Notes on a minibinder for an Lcl C-terminal domain-containing protein

The target is an Lcl C-terminal domain-containing protein from Alphaproteobacteria, and the sequence shown may be one domain of it. The binder is a minibinder of 85 residues, which meets the target mainly through two helices. All structures here are computed models, and every effect on binding is an estimate drawn from them that no experiment has tested.

Target sequence: MIRTRSSNIFRIIFLSFLLIFYSFYANSSDYISRGYYVIDLKNKIEWLKCPVGMVWQKNECEGKALKLELIQVKEAIKVANEQLGGPWRLPTRLELESLICRECINVKINTKIFPHTPAEPFWSGEKNIWQPRYNWIVNFFNGNTFGRFPDYKPNYARLVRDRN

Starting binder sequence: DEARRRVNERLDEADEEFDEEYSVLFRKAHRALAAREETGSKDPDALVEDEDGNEKFSVKDVRNAMDELQARFDARIDEIEADAE

Computed backbone of the complex, before any changes:
């Protein structure tokens, strides 16, 4: 009787601890905030919190995000490298896709991590290899990736850099 | 040479038509999300009106229209390139 009750109590406690441990792992952030940027542990990269055109101030993205033609993004990268240390770049298609929040009901990104992200297309740095007049984008309005976006049309951008 | 130029002209036309249609849907998307923020609605089927009250649409309607536009554009580009083979 006592051994049976002890065994059941230990199994219940063990199962509860395992569930708490599982919840703790499931709730682990894949992102670590560092002021103006976040560390992306899964992709081993660092993202600027603000879209190009906004400035990180007072724990917030202030100003207005800019739509840039792909060629203009290269100038924005030069500025970022000079002011923040680099090298900054556009994300790959897969890196940018990893920001998609399919369960989000408005903008399809976690706005607690990436505040004030427009629900609109964002440039990747990935050219369409079959049709180089196009680049890949991710549209955070619908959470879709599209590989035939004309490269002369202005879109938003978010920059990344590799972790050392 | 002339064949490549004609293909590029068709691609340029397609790109411009896509940009025009996408711009219309983009403005609707912005309006639909702004209206949801005003009302606090989380229903993707909730209808909003354009600024003139002439049309009703939802966030879901605009998302579906964007998917359809992208699919039509993909099919058109595939056709243009197949004709160039």
């Amino acid at each position: 009787m006592i051994r049976t009750r002890s065994s059941n109590i230990f199994r219940i406690i063990f199962l509860s601890f395992l569930l708490i441990f599982y919840s703790f792992y499931a709730n682990s952030s894949d992102y670590i905030s560092r002021g103006y940027y976040v560390i992306d542990l899964k992709n081993k990269i660092e993202w600027l919190k603000c879209p190009v055109g906004m400035v990180w101030q007072k724990n917030e993205c202030e100003g207005k995000a800019l739509k840039l033609e792909l060629i203009q993004v290269k100038e924005a990268i030069k500025v970022a490298n000079e002011q923040l240390g680099g090298p900054w770049r556009l994300p790959t298609r897969l890196e940018l896709e990893s920001l998609i929040c399919r369960e989000c009901i408005n903008v399809k990104i976690n706005t607690k991590i990436f505040p004030h992200t427009p629900a609109e297309p964002f440039w990747s740095g990935e050219k369409n290899i079959w049709q180089p007049r196009y680049n890949w984008i991710v549209n955070f309005f619908n959470g879709n990736t599209f590989g035939r976006f004309p490269d002369y049309k202005p879109n938003y951008a978010r920059l990344v850099r590799d972790r050392n | 040479d002339e064949a490549r130029r004609r293909v590029n002209e068709r691609l340029d036309e397609a790109d411009e038509e896509f940009d025009e249609e996408y711009s219309v849907l983009f403005r609707k998307a912005h309006r639909a999300l702004a209206a949801r923020e005003e009302t606090g609605s989380k229903d993707p089927d909730a209808l909003v009106e354009d600024e003139d009250g002439n049309e009703k649409f939802s966030v879901k309607d605009v998302r579906n229209a964007m998917d359809e536009l992208q699919a039509r554009f993909d099919a058109r580009i595939d056709e243009i390139e197949a004709d160039a083979e």

The target site is built from strands and loops. It offers greasy and aromatic surface at P121, F141, F146, F149 and P150, with Y134 and Y152 close by. Around this lie the basic residues K67, K108, R133, R148 and K153, while E120 is an acidic spot. Backbone groups at I105 and N106 are also within reach.

In the starting model, binder helix 1 runs D12 and D15 along target R133, D19 beside K153, and F18 and Y22 over the F146, F149 and P121 surface. Further along, A29 and L33 touch F141. Helix 2 brings V59, V62, R63 and M66 to F141, F73 to Y134, F146 and R148, and D74 and D78 to R148. Each round below changes the parent, meaning the best design so far, and is compared with it.

The first round makes the mutations A29Y and E81D, both on the binder's helices. Predicted affinity decreases sharply, and the parent stays. In the parent, A29 rests on target F141 and E81 lies against Q131. The variant has no reliable modelled placement, so its new contacts cannot be read. One possible reason is size: tyrosine is far bulkier than alanine where the helix runs close to the target. The two mutations are not separated here.

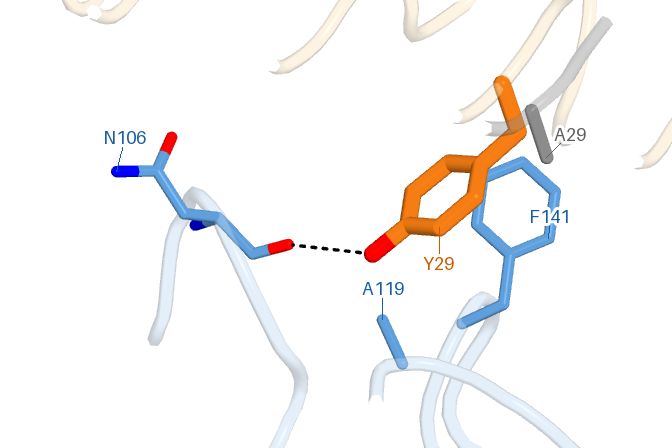
Close-up of A29Y near target N106, A119 and F141, with the old side chain in gray, the new one in orange and the target's residues in blue. In every panel, a dashed line is a polar contact in that particular model; the text goes by what most predictions agree on, which may be fewer bonds.

The next round pairs D12V on helix 1 with E81K on helix 2. This combination comes out far behind in the prediction, so the parent is kept. D12 forms a salt bridge with target R133; V12 loses it and makes only slight contact with Y134. K81 leaves Q131 and lies on W130. Nearby, D15 swaps its salt bridge with R133 for one with R148, and L11 loses R133. Valine cannot pair with a basic residue, which probably contributes, but the share due to E81K is unknown.

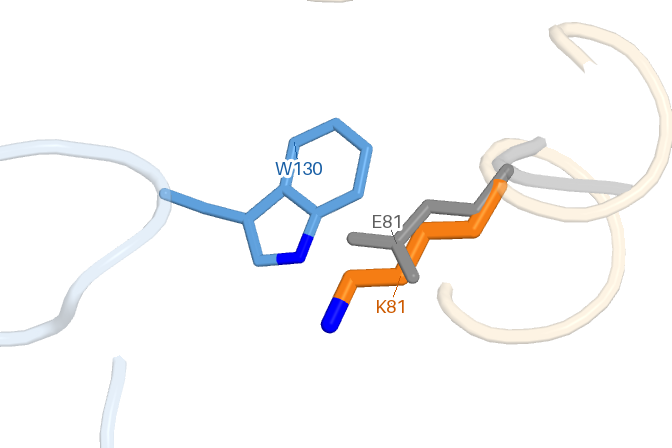
Close-up of E81K beside target W130, with the old binder laid onto the new pose.

Now A29Q, R36L and Q70H are tried together. The prediction hardly moves, and the parent remains. Q29 keeps its contact with target F141 and adds a side-chain hydrogen bond to the backbone of A119. L36 gives up R36's hydrogen bond to the backbone of I105 and makes only slight contact with N106. H70 still lies on F146, as Q70 does. Elsewhere F18 loses F146, Y22 loses F149 and K42 loses I105. A plausible reading is that these gains and losses roughly cancel.

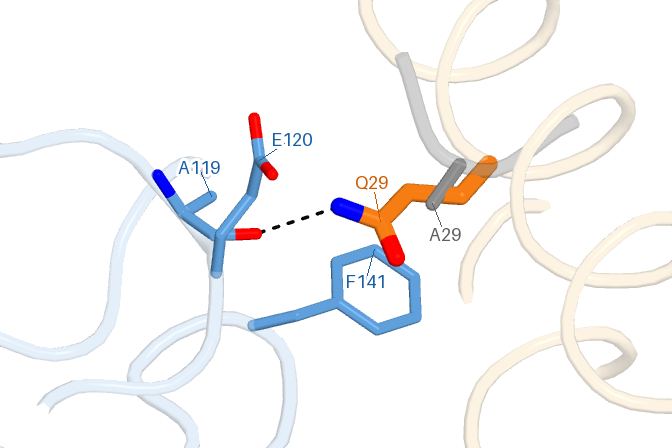
Close-up of A29Q near target A119, E120 and F141.

D15W and A29W follow, placing two tryptophans on helix 1. The pair is computed to be strongly unfavorable, and neither is carried forward. In the parent, D15 has a salt bridge with target R133, a hydrogen bond to Y134 and contact with P150, while A29 sits on F141. The variant's own placement is too uncertain to give contacts. Tryptophan is large at both positions and carries no charge to answer R133, so bulk, lost charge or both may be at work.

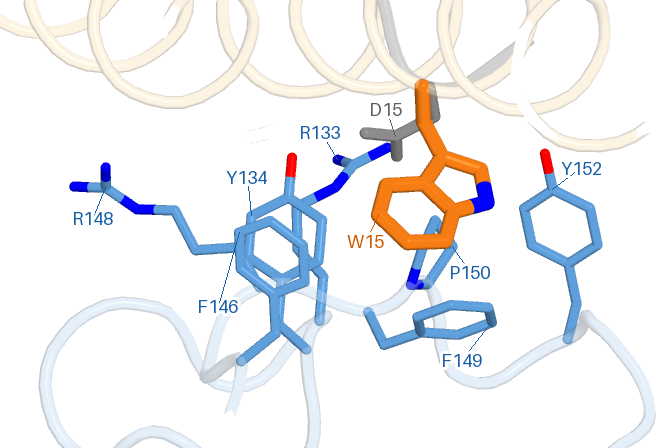
Close-up of D15W, with the variant laid onto the earlier design's pose, near target R133, Y134, F146, R148, F149, P150 and Y152.

This round makes S23E, Q70W and E81S. Predicted affinity stays about level, so the parent does not change. S23 has no steady partner on the target, whereas E23 forms a salt bridge with K153. W70 spreads from F146 to I137 and N139, and S81 hydrogen-bonds to Q131 in place of E81's contact there. The new contacts look sensible, yet they bring no predicted benefit, and the contacts do not explain why.

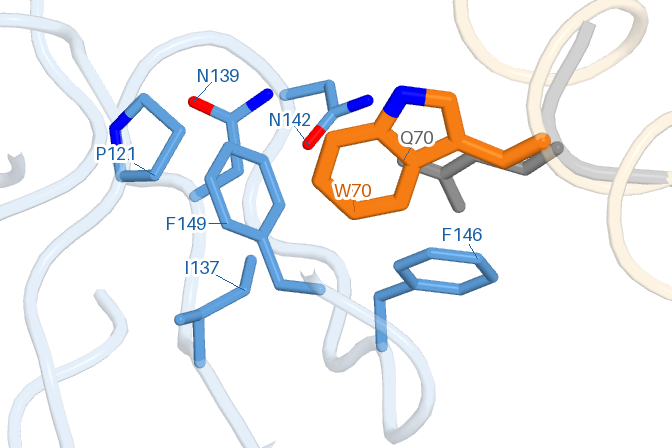
Close-up of Q70W near target P121, I137, N139, N142, F146 and F149.

E16A, Y22F and D74Q remove polar groups from both helices. The result is predicted to be much the same as the parent, which is retained. A16 loses E16's hydrogen bond to target Y152. F22 keeps its place on P121 and F149 but, without the hydroxyl, loses the bond to N139. Q74 still touches R148 but no longer has a salt bridge with it. The aromatic contact at position 22 perhaps matters more than its hydroxyl.

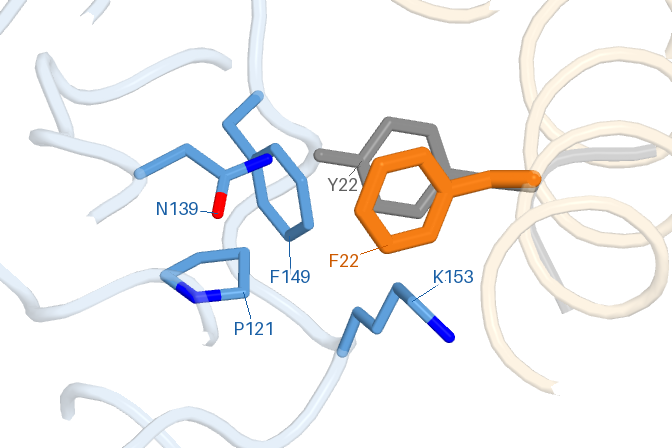
Close-up of Y22F near target P121, N139, F149 and K153.

Three helix 2 mutations come next: V62M, R63V and F73D. Together they are predicted to impair binding, and the parent holds. M62 stays on target F141. V63 still touches F141 and N142 but loses R63's side-chain hydrogen bonds to the backbone of I105, N106 and F141. D73 keeps F146 but gives up Y134 and R148, and I77 also loses Y134. D15 now sits near D151, a like charge. Replacing an aromatic ring with a charged side chain beside F146 may hurt, though this round cannot separate that from R63V.

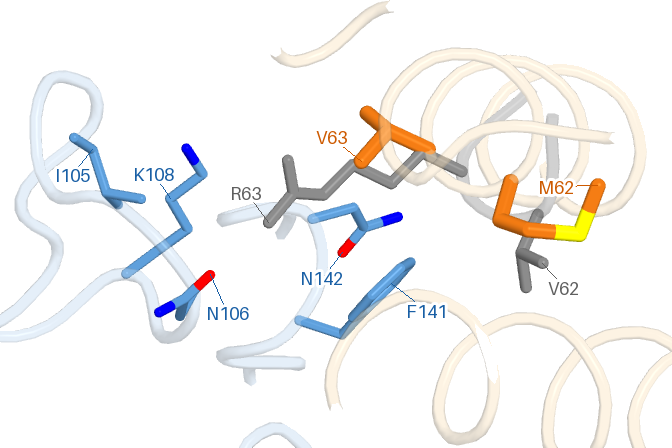
Close-up of R63V and V62M near target I105, N106, K108, F141 and N142.

V62M returns, this time with E16S. The prediction shows no real change, and the parent carries on. M62 keeps the contact with target F141 that V62 makes. S16 makes only slight contact with Y152, where E16 has a hydrogen bond, while D67 gains one to N142. Methionine and valine are both nonpolar, which fits their similar behavior against F141.

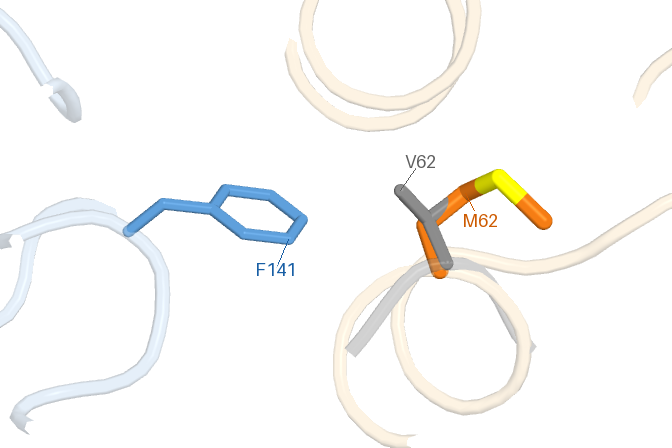
Close-up of V62M against target F141.

N8D and R63E are the next pair. Binding is again predicted to be about equal, and the parent stays in place. D8 touches target R133 only lightly, just as N8 does. E63 rests on F141 but loses R63's hydrogen bonds to the backbone of I105, N106 and F141. R63 also sits near K108, a like charge, so removing that repulsion may offset the lost bonds.

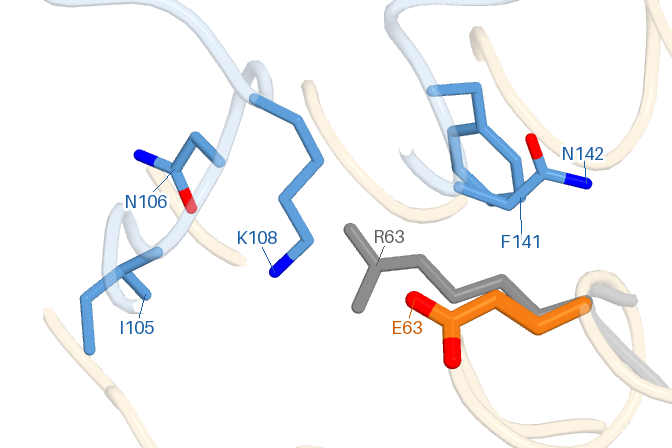
Close-up of R63E near target I105, N106, K108, F141 and N142.

F26E on helix 1 is combined with V62L on helix 2. The pair comes out ahead in the prediction and becomes the new parent, so both mutations are carried forward. F26 lies on target E120; E26 forms a salt bridge with K153, although it also sits near the like charge of E120. L62 stays on F141. Elsewhere the backbone of D15 gains a hydrogen bond to Y152, S23 gains one to K153, and D74 reaches F146. The new salt bridge may help, but the round does not show which mutation matters.

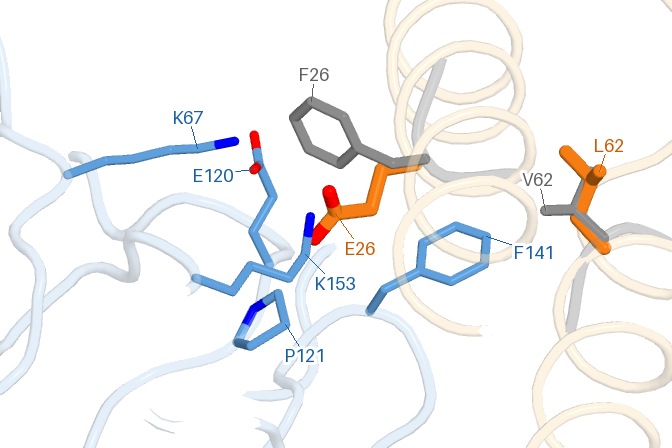
Close-up of F26E and V62L near target K67, E120, P121, F141 and K153.

From this new parent, the round tries E26M, A29Q and D78E. Predicted affinity is essentially unchanged, and the parent stands. M26 loses the salt bridge with target K153 and rests on E120. Q29 again bonds to the backbone of A119 while touching F141, and E78 keeps D78's salt bridge with R148. The hydrogen bonds from D15, Y22 and S23 to Y152, N139 and K153 disappear. Glutamate in place of aspartate preserves the charge at position 78, consistent with the retained salt bridge.

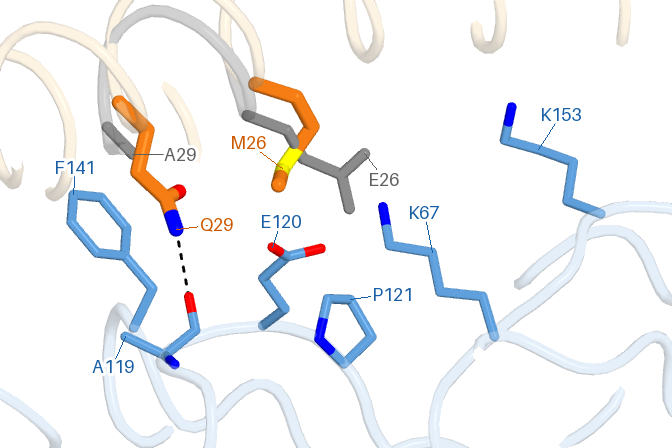
Close-up of E26M and A29Q near target K67, A119, E120, P121, F141 and K153.

L11R, Y22T and E26D all fall on helix 1. As a set they are computed to be unfavorable, and the parent is kept. R11 still touches target R133 but now faces it with a like charge. T22 gives up P121, F149 and the bond to N139 for a hydrogen bond to K153. D26 loses the salt bridge with K153 and stays close to acidic E120. Threonine's small side chain covers less greasy surface than tyrosine, one likely cost among several.

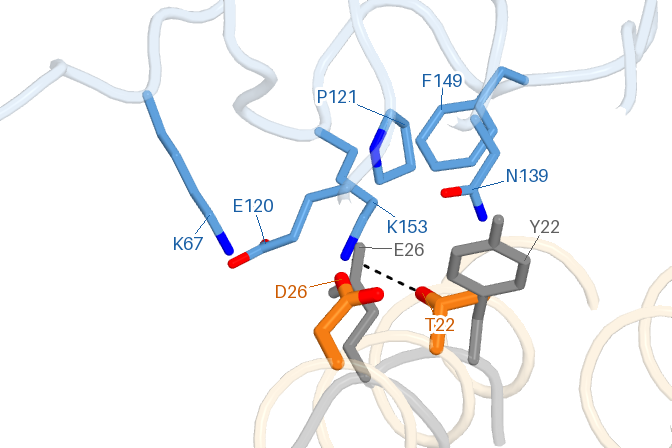
Close-up of E26D and Y22T near target K67, E120, P121, N139, F149 and K153.

Here K42P, R63H and D67L are made together. The set is predicted to perform about as well as the parent, which remains. P42 keeps K42's contact with target I105. H63 holds N142 but loses F141 and the backbone bonds. L67 lies on N144 where D67 has a hydrogen bond, and R36 loses its bond to N106. Several polar contacts go without a predicted penalty, and the remaining contacts do not explain why.

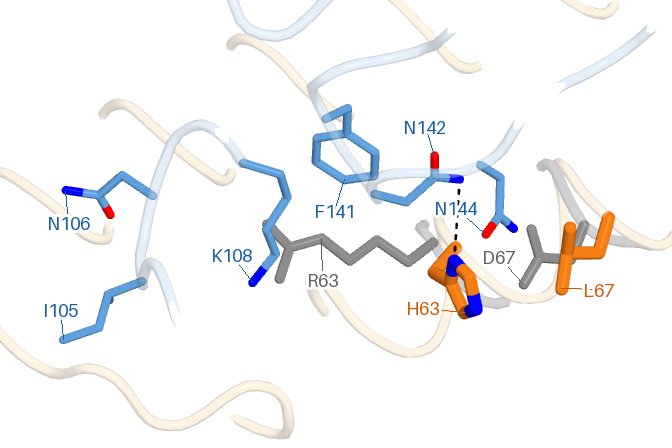
Close-up of R63H and D67L near target I105, N106, K108, F141, N142 and N144.

A29F is tried with D78G. Predicted affinity falls by a large margin, and the parent stays. F29 keeps contact with target F141, so the loss does not come from a missing contact there. G78 has no side chain to pair with R148, though E81 picks up a salt bridge with it. The hydrogen bonds of D15, Y22 and S23 are lost as well. Crowding by phenylalanine is a reasonable suspicion, but glycine can also loosen a helix.

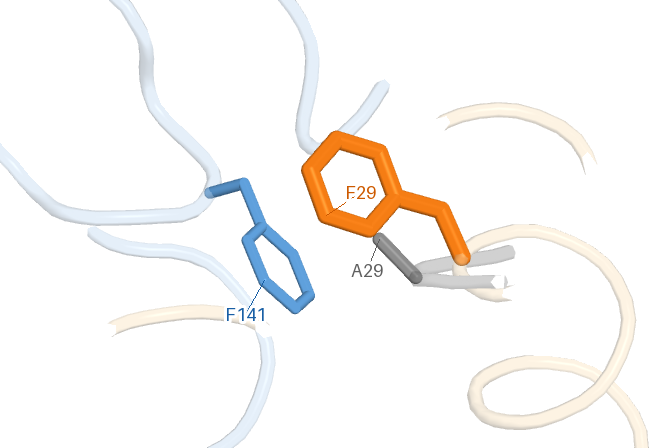
Close-up of A29F against target F141.

D74S and D78A take two acids off helix 2. The double mutant is predicted to be on par with the parent, which is not replaced. S74 still touches target R148 but loses the salt bridge and the contact with F146. A78 reaches nothing on the target, and E81 now lies on Q131. Other acidic groups on the binder may leave these two partly redundant.

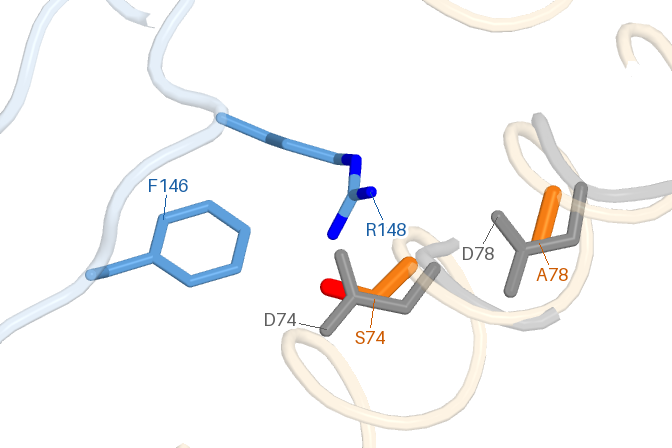
Close-up of D74S and D78A near target F146 and R148.

K42D in the loop joins M66I and F73Q on helix 2. This trio is predicted to improve binding and is carried forward as the new parent. D42 makes only slight contact with target I105, and I66 keeps M66's place on F141. Q73 stays on F146 but leaves Y134 and R148, while I77 reaches Q131. E26 loses its salt bridge with K153, and D74 its backbone hydrogen bond to R148. The contacts alone do not account for the gain, and no single mutation can be credited.

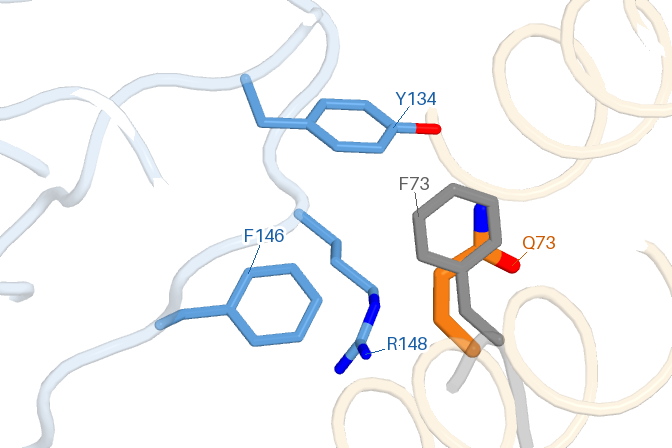
Close-up of F73Q near target Y134, F146 and R148.

D19L on helix 1 is paired with E81D on helix 2. The outcome is neutral in the prediction, and the parent is unchanged. D19 has a salt bridge with target K153; L19 loses it but spreads over F149, P150, Y152 and K153. D81 hydrogen-bonds to Q131, while the backbone of D15 loses its bond to Y152. Leucine's greasy contact may make up for the missing charge.

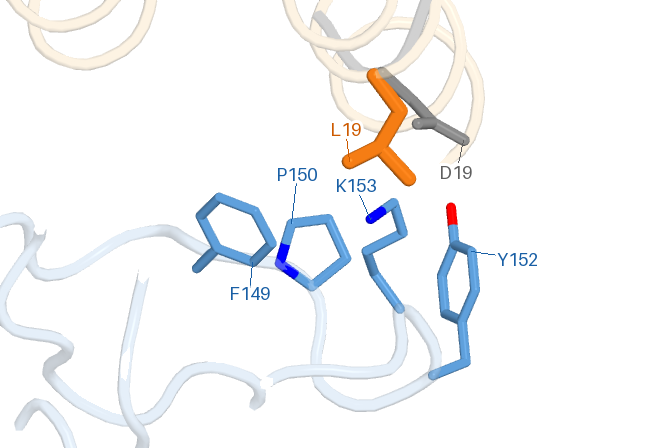
Close-up of D19L near target F149, P150, Y152 and K153.

The best design overall is therefore the parent that enters this last round. It carries F26E, V62L, K42D, M66I and F73Q, and is predicted to bind better than the starting design.

Final binder sequence: DEARRRVNERLDEADEEFDEEYSVLERKAHRALAAREETGSDDPDALVEDEDGNEKFSVKDLRNAIDELQARQDARIDEIEADAE

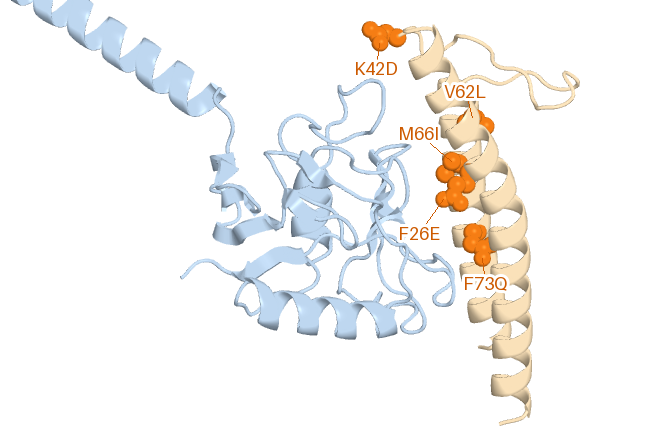
The whole final complex, with the target in pale blue, the binder in pale orange and the side chains that differ from the start as orange spheres.

Taken together, the predictions favor a binder that keeps a close, greasy fit around target F141. L33, V59, L62 and I66 supply it; position 62 accepts valine, methionine or leucine, while L33 and V59 are never varied. Position 29 appears to need a modest side chain: glutamine is tolerated twice, but every set containing tyrosine, tryptophan or phenylalanine fares far worse, always with a second mutation present.

Over target P121 and F149, an aromatic residue at position 22 is the safer choice, since phenylalanine is tolerated and threonine appears only in a losing set. F18 covers F146, F149 and P150 but is untested. At position 73, glutamine belongs to a winning set and aspartate to a losing one, so a ring is not essential, and a negative charge there is a risk.

Acidic residues at 12 and 15 suit target R133, and the sets that remove them do badly, though never in isolation. Acids at 19, 74 and 78 also match basic neighbors, yet some replacements without charge cost little in the prediction. R63 makes many contacts but can become glutamate or histidine, so a long list of contacts does not prove a residue essential. The main things to avoid are large side chains at 29, loss of the acids facing R133, and added positive charge beside it.